Interviewer: An arginine stands out among the leucines of one helix in our target, a phage virion morphogenesis protein from Azospirillum. The binder is a 66-residue minibinder.

The target sequence: MTGPGFTVSVTLADERVQATLGRLAAAAGDLTPAFDDIGGGLVTSTLRRFETERDPTGRPWRPLSINTIIGRIGSRAKTFTKKGDLRKPAARYVAALKILQHRGHLMGGIHHRASRDAVEVGSDRVYARIHQFGGQAGRGRKVTIPPRPFLGIDGDDEAMVLGILRGHLGRAIGGEA

The starting design: MSLFERFAEYDEEKGIDGFLQKLAKSKKLIEIDLLEDGSIRIEFPEKTKKAFEEFLKEIIEYLKEE

This is the structural model for those sequences.
Amino acid sequence: MTGPGFTVSVTLADERVQATLGRLAAAAGDLTPAFDDIGGGLVTSTLRRFETERDPTGRPWRPLSINTIIGRIGSRAKTFTKKGDLRKPAARYVAALKILQHRGHLMGGIHHRASRDAVEVGSDRVYARIHQFGGQAGRGRKVTIPPRPFLGIDGDDEAMVLGILRGHLGRAIGGEA
Amino acid sequence: MSLFERFAEYDEEKGIDGFLQKLAKSKKLIEIDLLEDGSIRIEFPEKTKKAFEEFLKEIIEYLKEE
């Protein structure tokens, strides 16, 4: 009875029990199916955060309103011309924010990759990091963007991970009836 | 009672659920990392693999007691 990293060798009189223990060891040695399901569930959980606009702790993302723009630039007079048009620094900030507010670009880049002993969930979009952590954006990096986190693990995610692992290992046992 | 029936009873009573419970209490069931770019990585660590080997030995020892 063996699998990757397992050194248990045994012979039991009942062939069905020995086969079942062998399947259990093999299932624990190759978690690709379980991690693929976990990855899919985490992608779904992550996409839901765009629907609710909440971080993994359940707290709302900071709003990206006109008042936030004025406060960031410094004053209304520095934000707008007398005619009401955006001044160039404010226009750059607004352009940077619009990219982050276009949910389809970020949501479409969220993916997972599973292997025998790991799964990764992340985004391949260049602006995903600044959405997640905040930071400096725009020309000359003069625009400060607040974090709007979407990647992370919450309590429901942890329960899902345990449930999927339980099911994967349990299927190896239940197939001998 | 057959060996297979004894194994099935062990699994219902202590088996996979008991193993996962012990690992959850140790807070080392799986390793969860948030990478520098915010990506999530979940791993099945070597220490958990060793704990699983001990779990299999427990099952075998139980089946041999009678």
């Amino acid at each position: 009875m063996t699998g990757p990293g397992f050194t248990v060798s045994v012979t039991l009189a009942d062939e069905r029990v020995q086969a079942t223990l062998g399947r259990l060891a093999a299932a624990a040695g190759d978690l690709t199916p379980a991690f693929d399901d976990i990855g899919g569930g985490l992608v779904t959980s992550t996409l839901r955060r765009f629907e609710t606009e909440r971080d993994p702790t359940g707290r709302p993302w900071r709003p990206l309103s006109i008042n936030t723009i004025i406060g960031r630039i410094g004053s209304r007079a520095k934000t707008f011309t007398k005619k009401g048009d955006l001044r160039k620094p404010a226009a750059r900030y607004v352009a940077a924010l619009k990219i982050l507010q276009h949910r389809g670009h970020l949501m479409g880049g969220i993916h997972h990759r599973a292997s025998r002993d790991a799964v990764e969930v992340g985004s391949d979009r260049v602006y995903a990091r600044i959405h997640q952590f905040g930071g400096q954006a725009g020309r000359g990096r003069k625009v400060t963007i607040p974090p709007r986190p979407f990647l992370g693990i919450d309590g429901d995610d942890e329960a899902m991970v345990l449930g999927i692992l339980r099911g994967h290992l349990g299927r190896a046992i239940g197939g001998e009836a | 009672m057959s060996l297979f029936e004894r194994f099935a009873e062990y699994d219902e009573e202590k088996g996979i659920d008991g193993f996962l419970q012990k690992l959850a209490k140790s807070k080392k069931l799986i390793e969860i990392d948030l990478l520098e770019d915010g990506s999530i990585r979940i791993e099945f660590p070597e220490k958990t693999k060793k704990a699983f080997e001990e779990f299999l030995k427990e099952i075998i020892e139980y089946l041999k007691e009678e």

What surrounds that arginine?

Designer: Target R166 borders a hydrophobic surface formed by several helices, near an exposed strand edge at V119 and V121. The binder lays helices against the surface and pairs its second strand with the edge. All structures and binding outcomes here are model predictions, with nothing measured. The parent sequence is the best design so far, and replacements are always in the binder.

Interviewer: Take F to H at position 7, L to Y at 35 and E to F at 53. F7 rests on target V17, T20 and L21, L35 grazes target E120 and F133, and E53 meets target F6. Tell me what this does to predicted affinity.

Designer: It lowers it. H7 has no stable contact, Y35 remains peripheral, and F53 moves to target A25, A28 and G29 as the pose shifts. Polar histidine may suit the first helix's hydrophobic footing poorly, though the three replacements aren't separable.

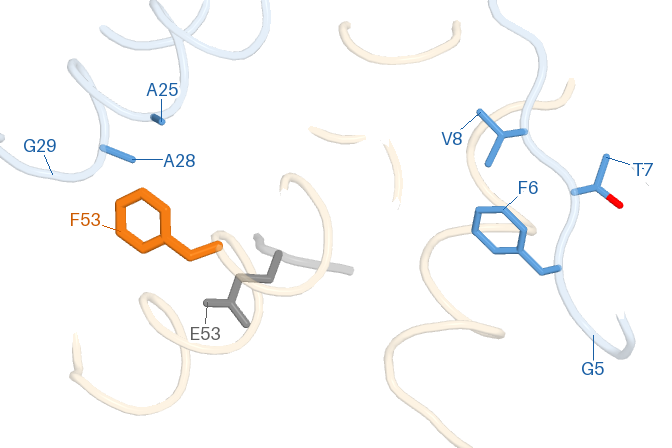
E to F at position 53 near target F6, A25, A28 and G29, with the old side chain gray, the new one orange and target residues blue. The close-ups each come from a single predicted structure, whose polar contacts are dashed; only those that persist from model to model count as bonds in the text.

Interviewer: Now F to M at position 44, a loop residue against target L31, F35 and D117. Is this variant predicted to bind more tightly than the parent sequence?

Designer: No, about as tightly. M44 keeps target L31 and the backbone hydrogen bond to D117 but loses F35. A flexible hydrophobic chain seems an adequate substitute.

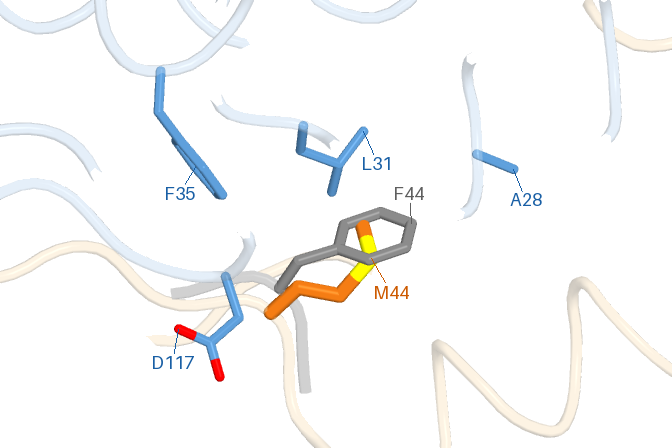
F to M at position 44, with target L31, F35 and D117.

Interviewer: What verdict would you give F to S at that position, with I to A at 40? In the second strand, I40 touches target L151, G152 and I153.

Designer: Unfavourable; predicted binding goes down. Both keep their backbone hydrogen bonds, but A40 loses that packing and S44 loses target L31. Strand pairing probably needs hydrophobic bulk alongside it.

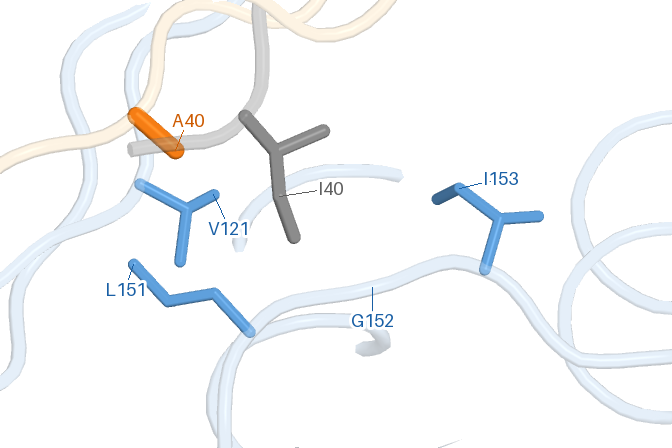
I to A at position 40, with target V121, L151, G152 and I153.

Interviewer: Consider F to Y at position 4, where the first helix meets target R16 and V17. Claim: variant and parent sequence bind about equally. True or false?

Designer: True, as modelled. Y4 keeps both contacts, so the ring apparently does the same job with a hydroxyl attached.

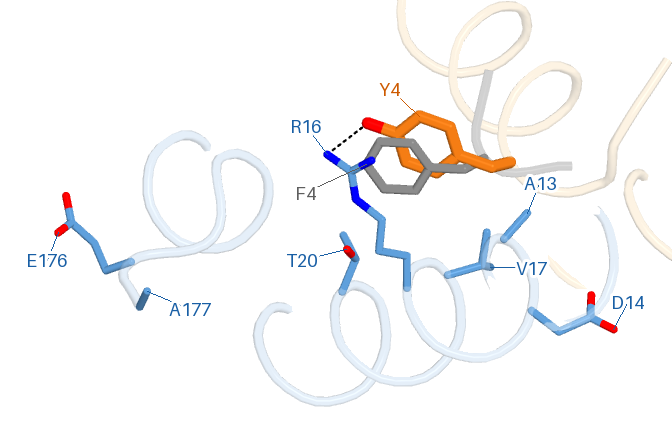
F to Y at position 4, near target R16 and V17.

Interviewer: In the third helix, take F to V at position 52, E to K at 53 and L to F at 56. F52 covers target L24 and A28, E53 touches target F6, and L56 meets target L24 and A25. Would one anticipate weaker binding?

Designer: Yes, weaker binding is predicted. V52 loses its hold, K53 only brushes target A28, and F56 reaches target L24, A27, A28 and L169 in a shifted pose. Moving the bulk one turn along may spoil the helix's fit.

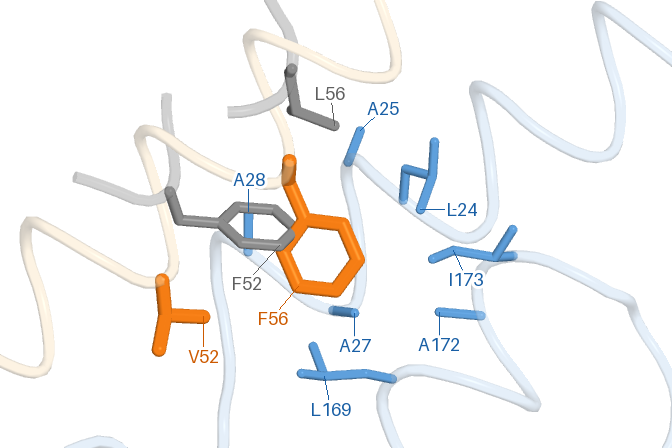
L to F at position 56 and F to V at 52, with target L24, A25, A28 and L169.

Interviewer: Next, L to Q at position 3 and L to V at 63. L3 lies against target D14, while L63 skims target L12 and V17. Does this weaken or strengthen predicted binding?

Designer: It strengthens it, and both are carried forward. Q3 hydrogen-bonds to the backbone of target A13 and D14, which leucine's side chain cannot do. V63 makes much the same light contact, so glutamine is the likelier cause, though it isn't tested alone.

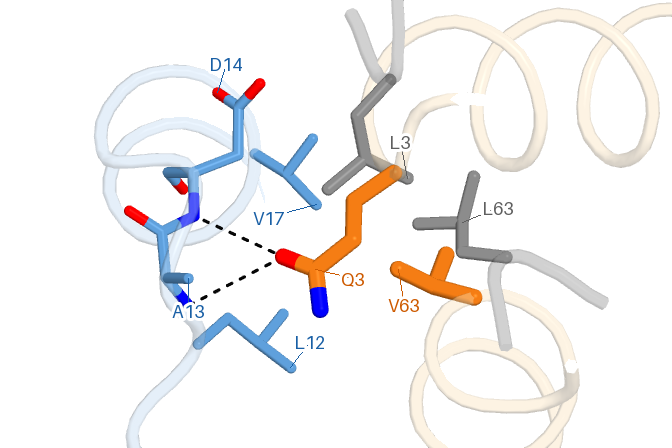
L to Q at position 3 and L to V at 63, with target L12, A13, D14 and V17.

Interviewer: Take D to K at position 11, S to F at 39 and I to V at 42. D11 is just within reach of target I173, S39 skims the target strand around G122, and I42 meets target F35 and V119. What happens to predicted affinity?

Designer: It rises, and all three join the parent sequence. F39 spreads across target H111, R113 and E120 through D124. V42 gives up target F35 but stays paired with V119, and K11 remains marginal. Binder F19 and L20 also gain contacts with target L169 and L165, so the benefit could come from several places.

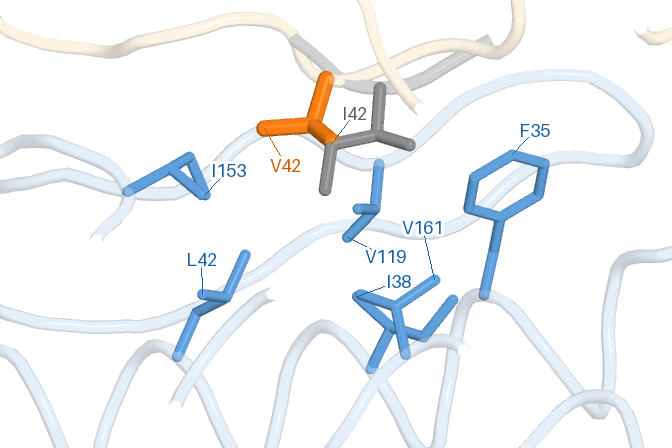
I to V at position 42, with target F35, V119 and I153.

Interviewer: Now Q to H at position 3, E to I at 43 and E to V at 53. Q3 bonds to the target backbone, and the glutamates touch target A118 and F6. Is tighter binding predicted?

Designer: No, less tight. I43 and V53 keep those partners, but H3 trades its hydrogen bonds for contact with target L12. Binder R41 also loses a salt bridge to target D117. Either polar loss could contribute.

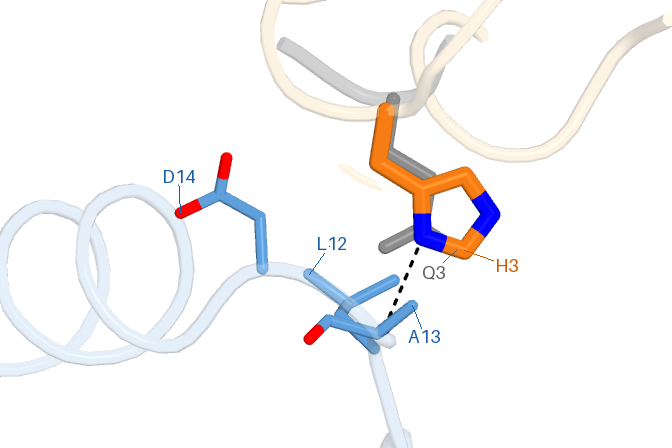
Q to H at position 3, with target L12, A13 and D14.

Interviewer: Your verdict on F to V at position 19, D to Y at 37 and L to H at 56? F19 touches target L169, D37 grazes target R113 and S123, and L56 sits on target L24 and A25.

Designer: Very unfavourable; predicted binding falls sharply. V19 loses contact, Y37 stays peripheral, and H56 turns to target F6 and L21, hydrogen-bonding to L21's backbone. That bond probably cannot repay lost packing and a polar ring among hydrophobic residues.

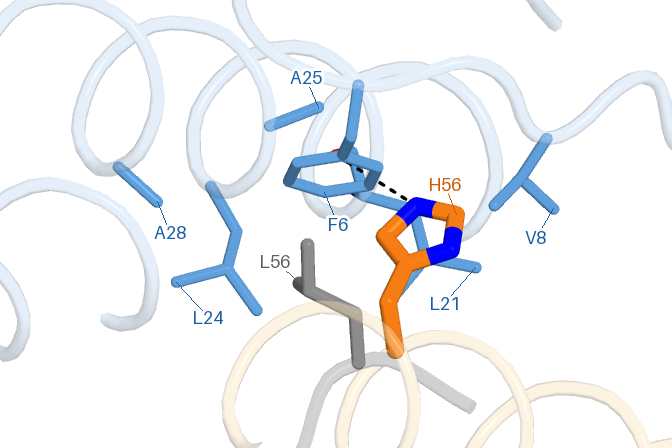
L to H at position 56, with target F6, L21, L24 and A25.

Interviewer: Try L to F at position 35, E to N at 36 and E to L at 43. They respectively touch target E120, brush R129 and touch A118. Claim: predicted binding is about equal. True or false?

Designer: False; the variant is predicted to bind worse. F35 in the binder leaves target E120, N36 makes only glancing contacts, and L43 keeps target A118. Binder F19, L20 and L29 lose helical contacts too, suggesting a wider rearrangement with no clear single cause.

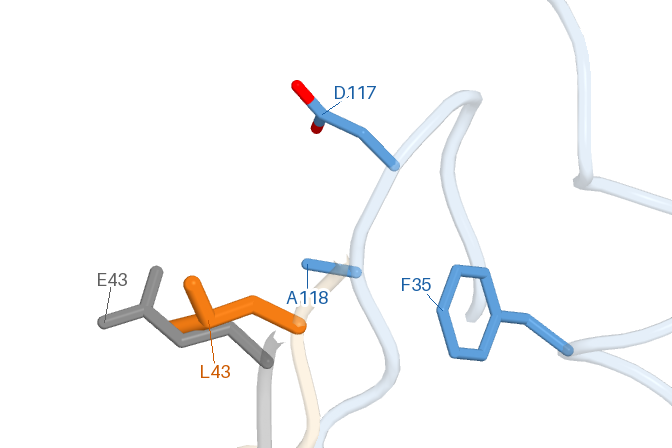
E to L at position 43, with target F35, D117 and A118.

Interviewer: Then I to L at position 16, F to L at 19 and I to T at 40. I16 meets target R166, L169 and I173, F19 shares L169, and I40 meets target V121 and L151. Would one anticipate weaker binding?

Designer: Yes, far weaker in the prediction. L16 keeps its partners, but L19 hardly reaches target L169 and T40 retains only its backbone bond. Thinning two hydrophobic contacts together is a plausible explanation.

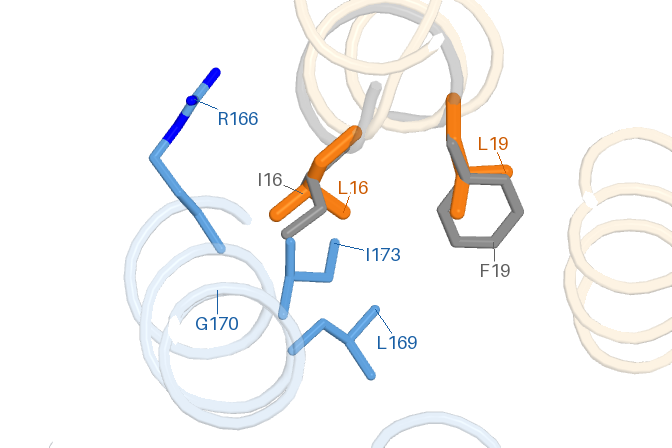
I to L at position 16 and F to L at 19, with target R166, L169 and I173.

Interviewer: What about F to L at position 4 and F to Y at 44? F4 touches target R16 and V17, and F44 now nestles among target L31, F35, V161 and L165. Weaker or stronger?

Designer: Weaker, the model predicts. L4 loses target R16. Y44 keeps target L31 and F35 and gains a backbone bond to D117, but leaves V161 and L165. Its hydroxyl may be unwelcome in that pocket, though the lost ring at position 4 could matter too.

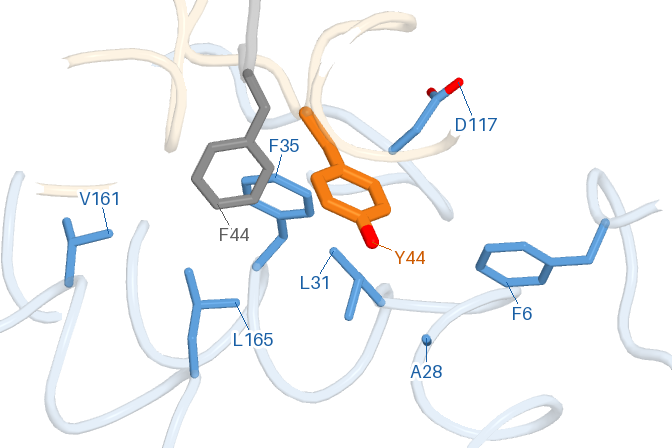
F to Y at position 44, with target L31, F35, D117, V161 and L165.

Interviewer: Tell me what I to L at position 40 does to predicted affinity, with I40 against target V121 and L151.

Designer: It leaves it about unchanged. L40 keeps the backbone bond to target V121 and touches L151, G152 and I153. Unlike alanine or threonine, leucine preserves the hydrophobic volume, which may be what counts.

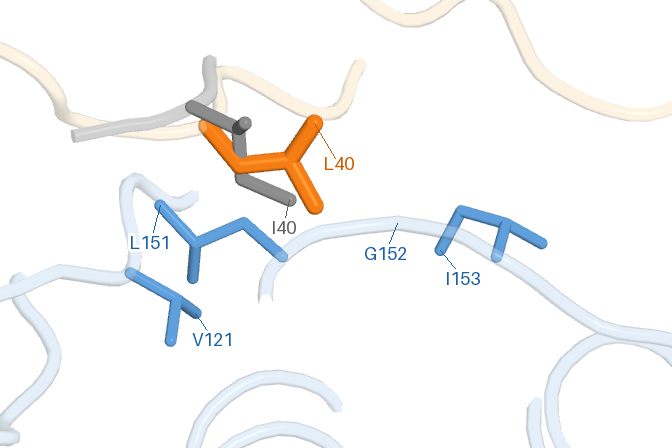
I to L at position 40, with target V121, L151, G152 and I153.

Interviewer: Take F to N at position 7, whose ring lies on target V17 and T20. Does this variant bind more tightly?

Designer: No, it is predicted to bind far less tightly. N7 makes no lasting contact, binder Q3 loses its hydrogen bonds, and binder F4 leaves target R16. This single replacement suggests that F7 seats the first helix.

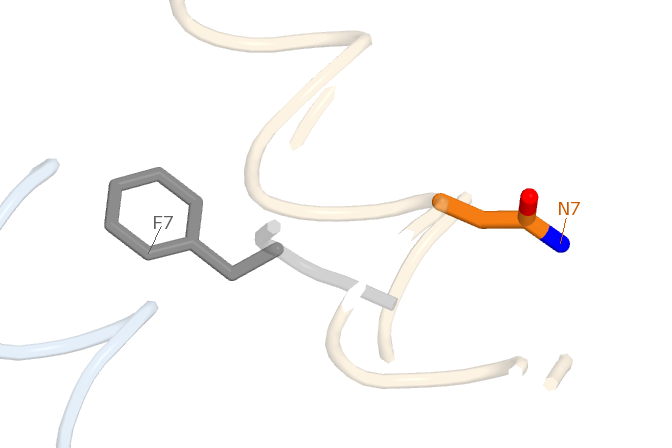
F to N at position 7, with the old binder laid onto the new pose and no target residue close enough to draw.

Interviewer: And your verdict on E to Y at position 36, a loop residue that just brushes target R129?

Designer: Neutral; predicted binding is flat. Y36 merely brushes target E120 instead. Neither side chain seems engaged enough to matter.

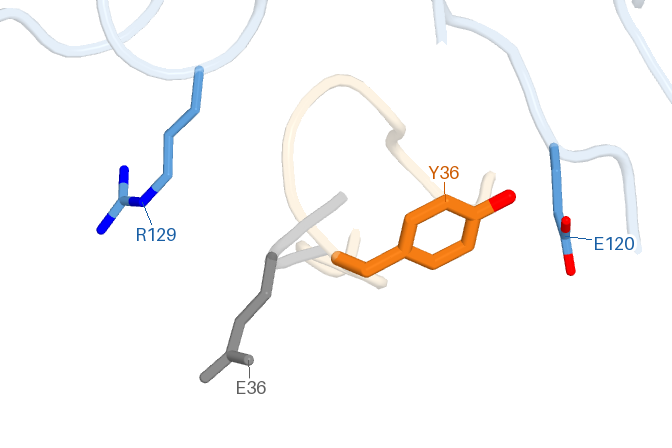
E to Y at position 36, with target E120 and R129.

Interviewer: In the first strand, consider L to F at position 34, which touches target F133. Claim: the two sequences bind about equally. True or false?

Designer: False; the variant is predicted to bind better and becomes the parent sequence. F34 covers target Q132 as well as F133. The backbone of binder L35 gains a hydrogen bond to target R129, and binder D37 a salt bridge to target R113. The broader ring may settle the neighbouring turn.

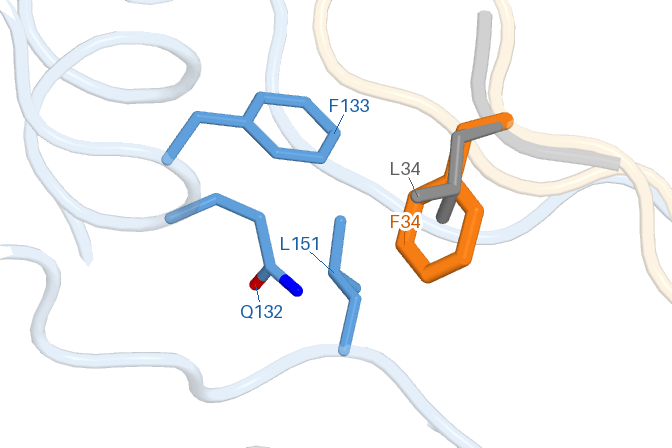
L to F at position 34, with target Q132, F133 and L151.

Interviewer: Now F to L at position 39, whose ring spans target H111, R113 and E120 through D124. Would one anticipate weaker binding?

Designer: No, comparable binding is predicted. L39 touches only target G122 and S123, and salt bridges from binder D37 and R41 disappear. The contacts don't explain that tolerance, but the ring looks dispensable.

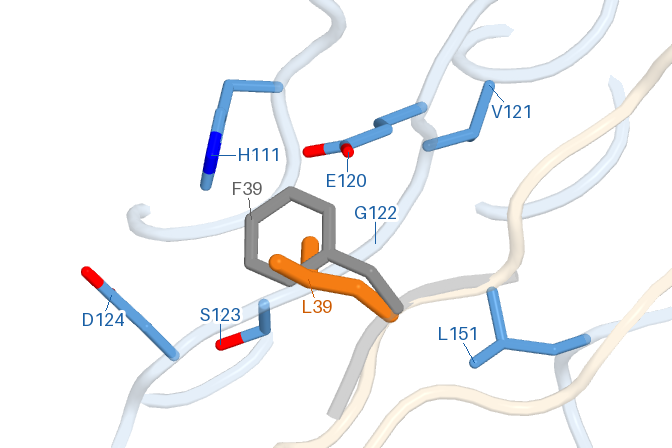
F to L at position 39, with target H111 and E120 through D124.

Interviewer: Take F to I there, with F to L at position 7 and A to K at 8. F7 rests on target V17 and T20, and A8 has no regular partner. Does that weaken or strengthen predicted binding?

Designer: It weakens it. I39 touches only target E120 and G122, L7 keeps its partners, and K8 finds none. Binder Q3 loses its bond to target D14, and the bonds from binder L35 and D37 go. A smaller anchor at position 7 or branching at 39 could be responsible.

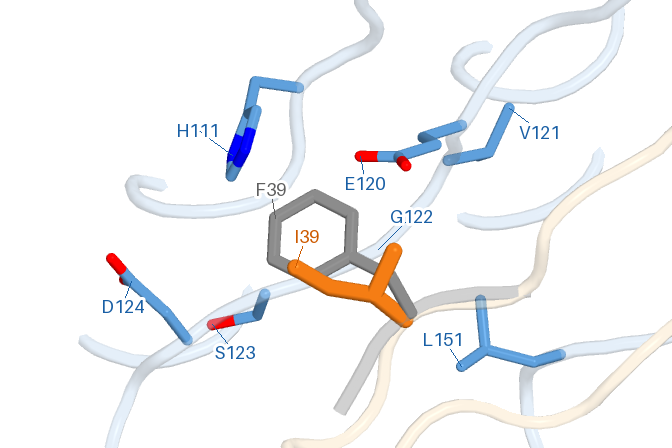
F to I at position 39, with target H111 and E120 through D124.

Interviewer: Which design comes out best overall?

Designer: The one carrying Q3, K11, F34, F39, V42 and V63. Its interface is modelled confidently, and it is predicted to bind far better than the start.

Its sequence: MSQFERFAEYKEEKGIDGFLQKLAKSKKLIEIDFLEDGFIRVEFPEKTKKAFEEFLKEIIEYVKEE

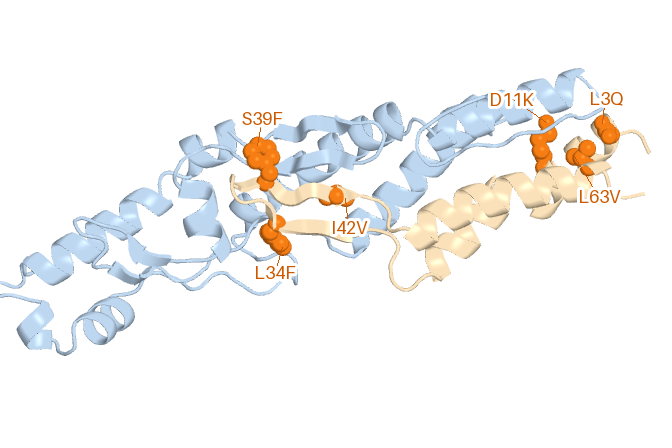
The final complex, with the target pale blue, the binder pale orange and side chains that differ from the start as orange spheres.

Interviewer: So what does this target want from a binder?

Designer: The predictions favour strand pairing with target V119, V121 and S123, flanked by hydrophobic packing. The clearest preferences are phenylalanine at position 7, on target V17 and T20, and at 34, on target Q132 and F133. Position 40 takes isoleucine or leucine, 4 takes phenylalanine or tyrosine, and 39 phenylalanine or leucine. Position 44 suits phenylalanine, with methionine tolerated in the starting design.

Combined replacements suggest, less firmly, keeping Q3 for its hydrogen bonds and F19, F52 and L56 against the target's helices. Around that core, binder D17, D37 and R41 pair with target R166, R113, and D117 and E120, respectively. The predictions disfavour a polar residue at position 7, and variants that put small or polar side chains at 19, 40, 44, 52 or 56, even when the backbone pairing survives.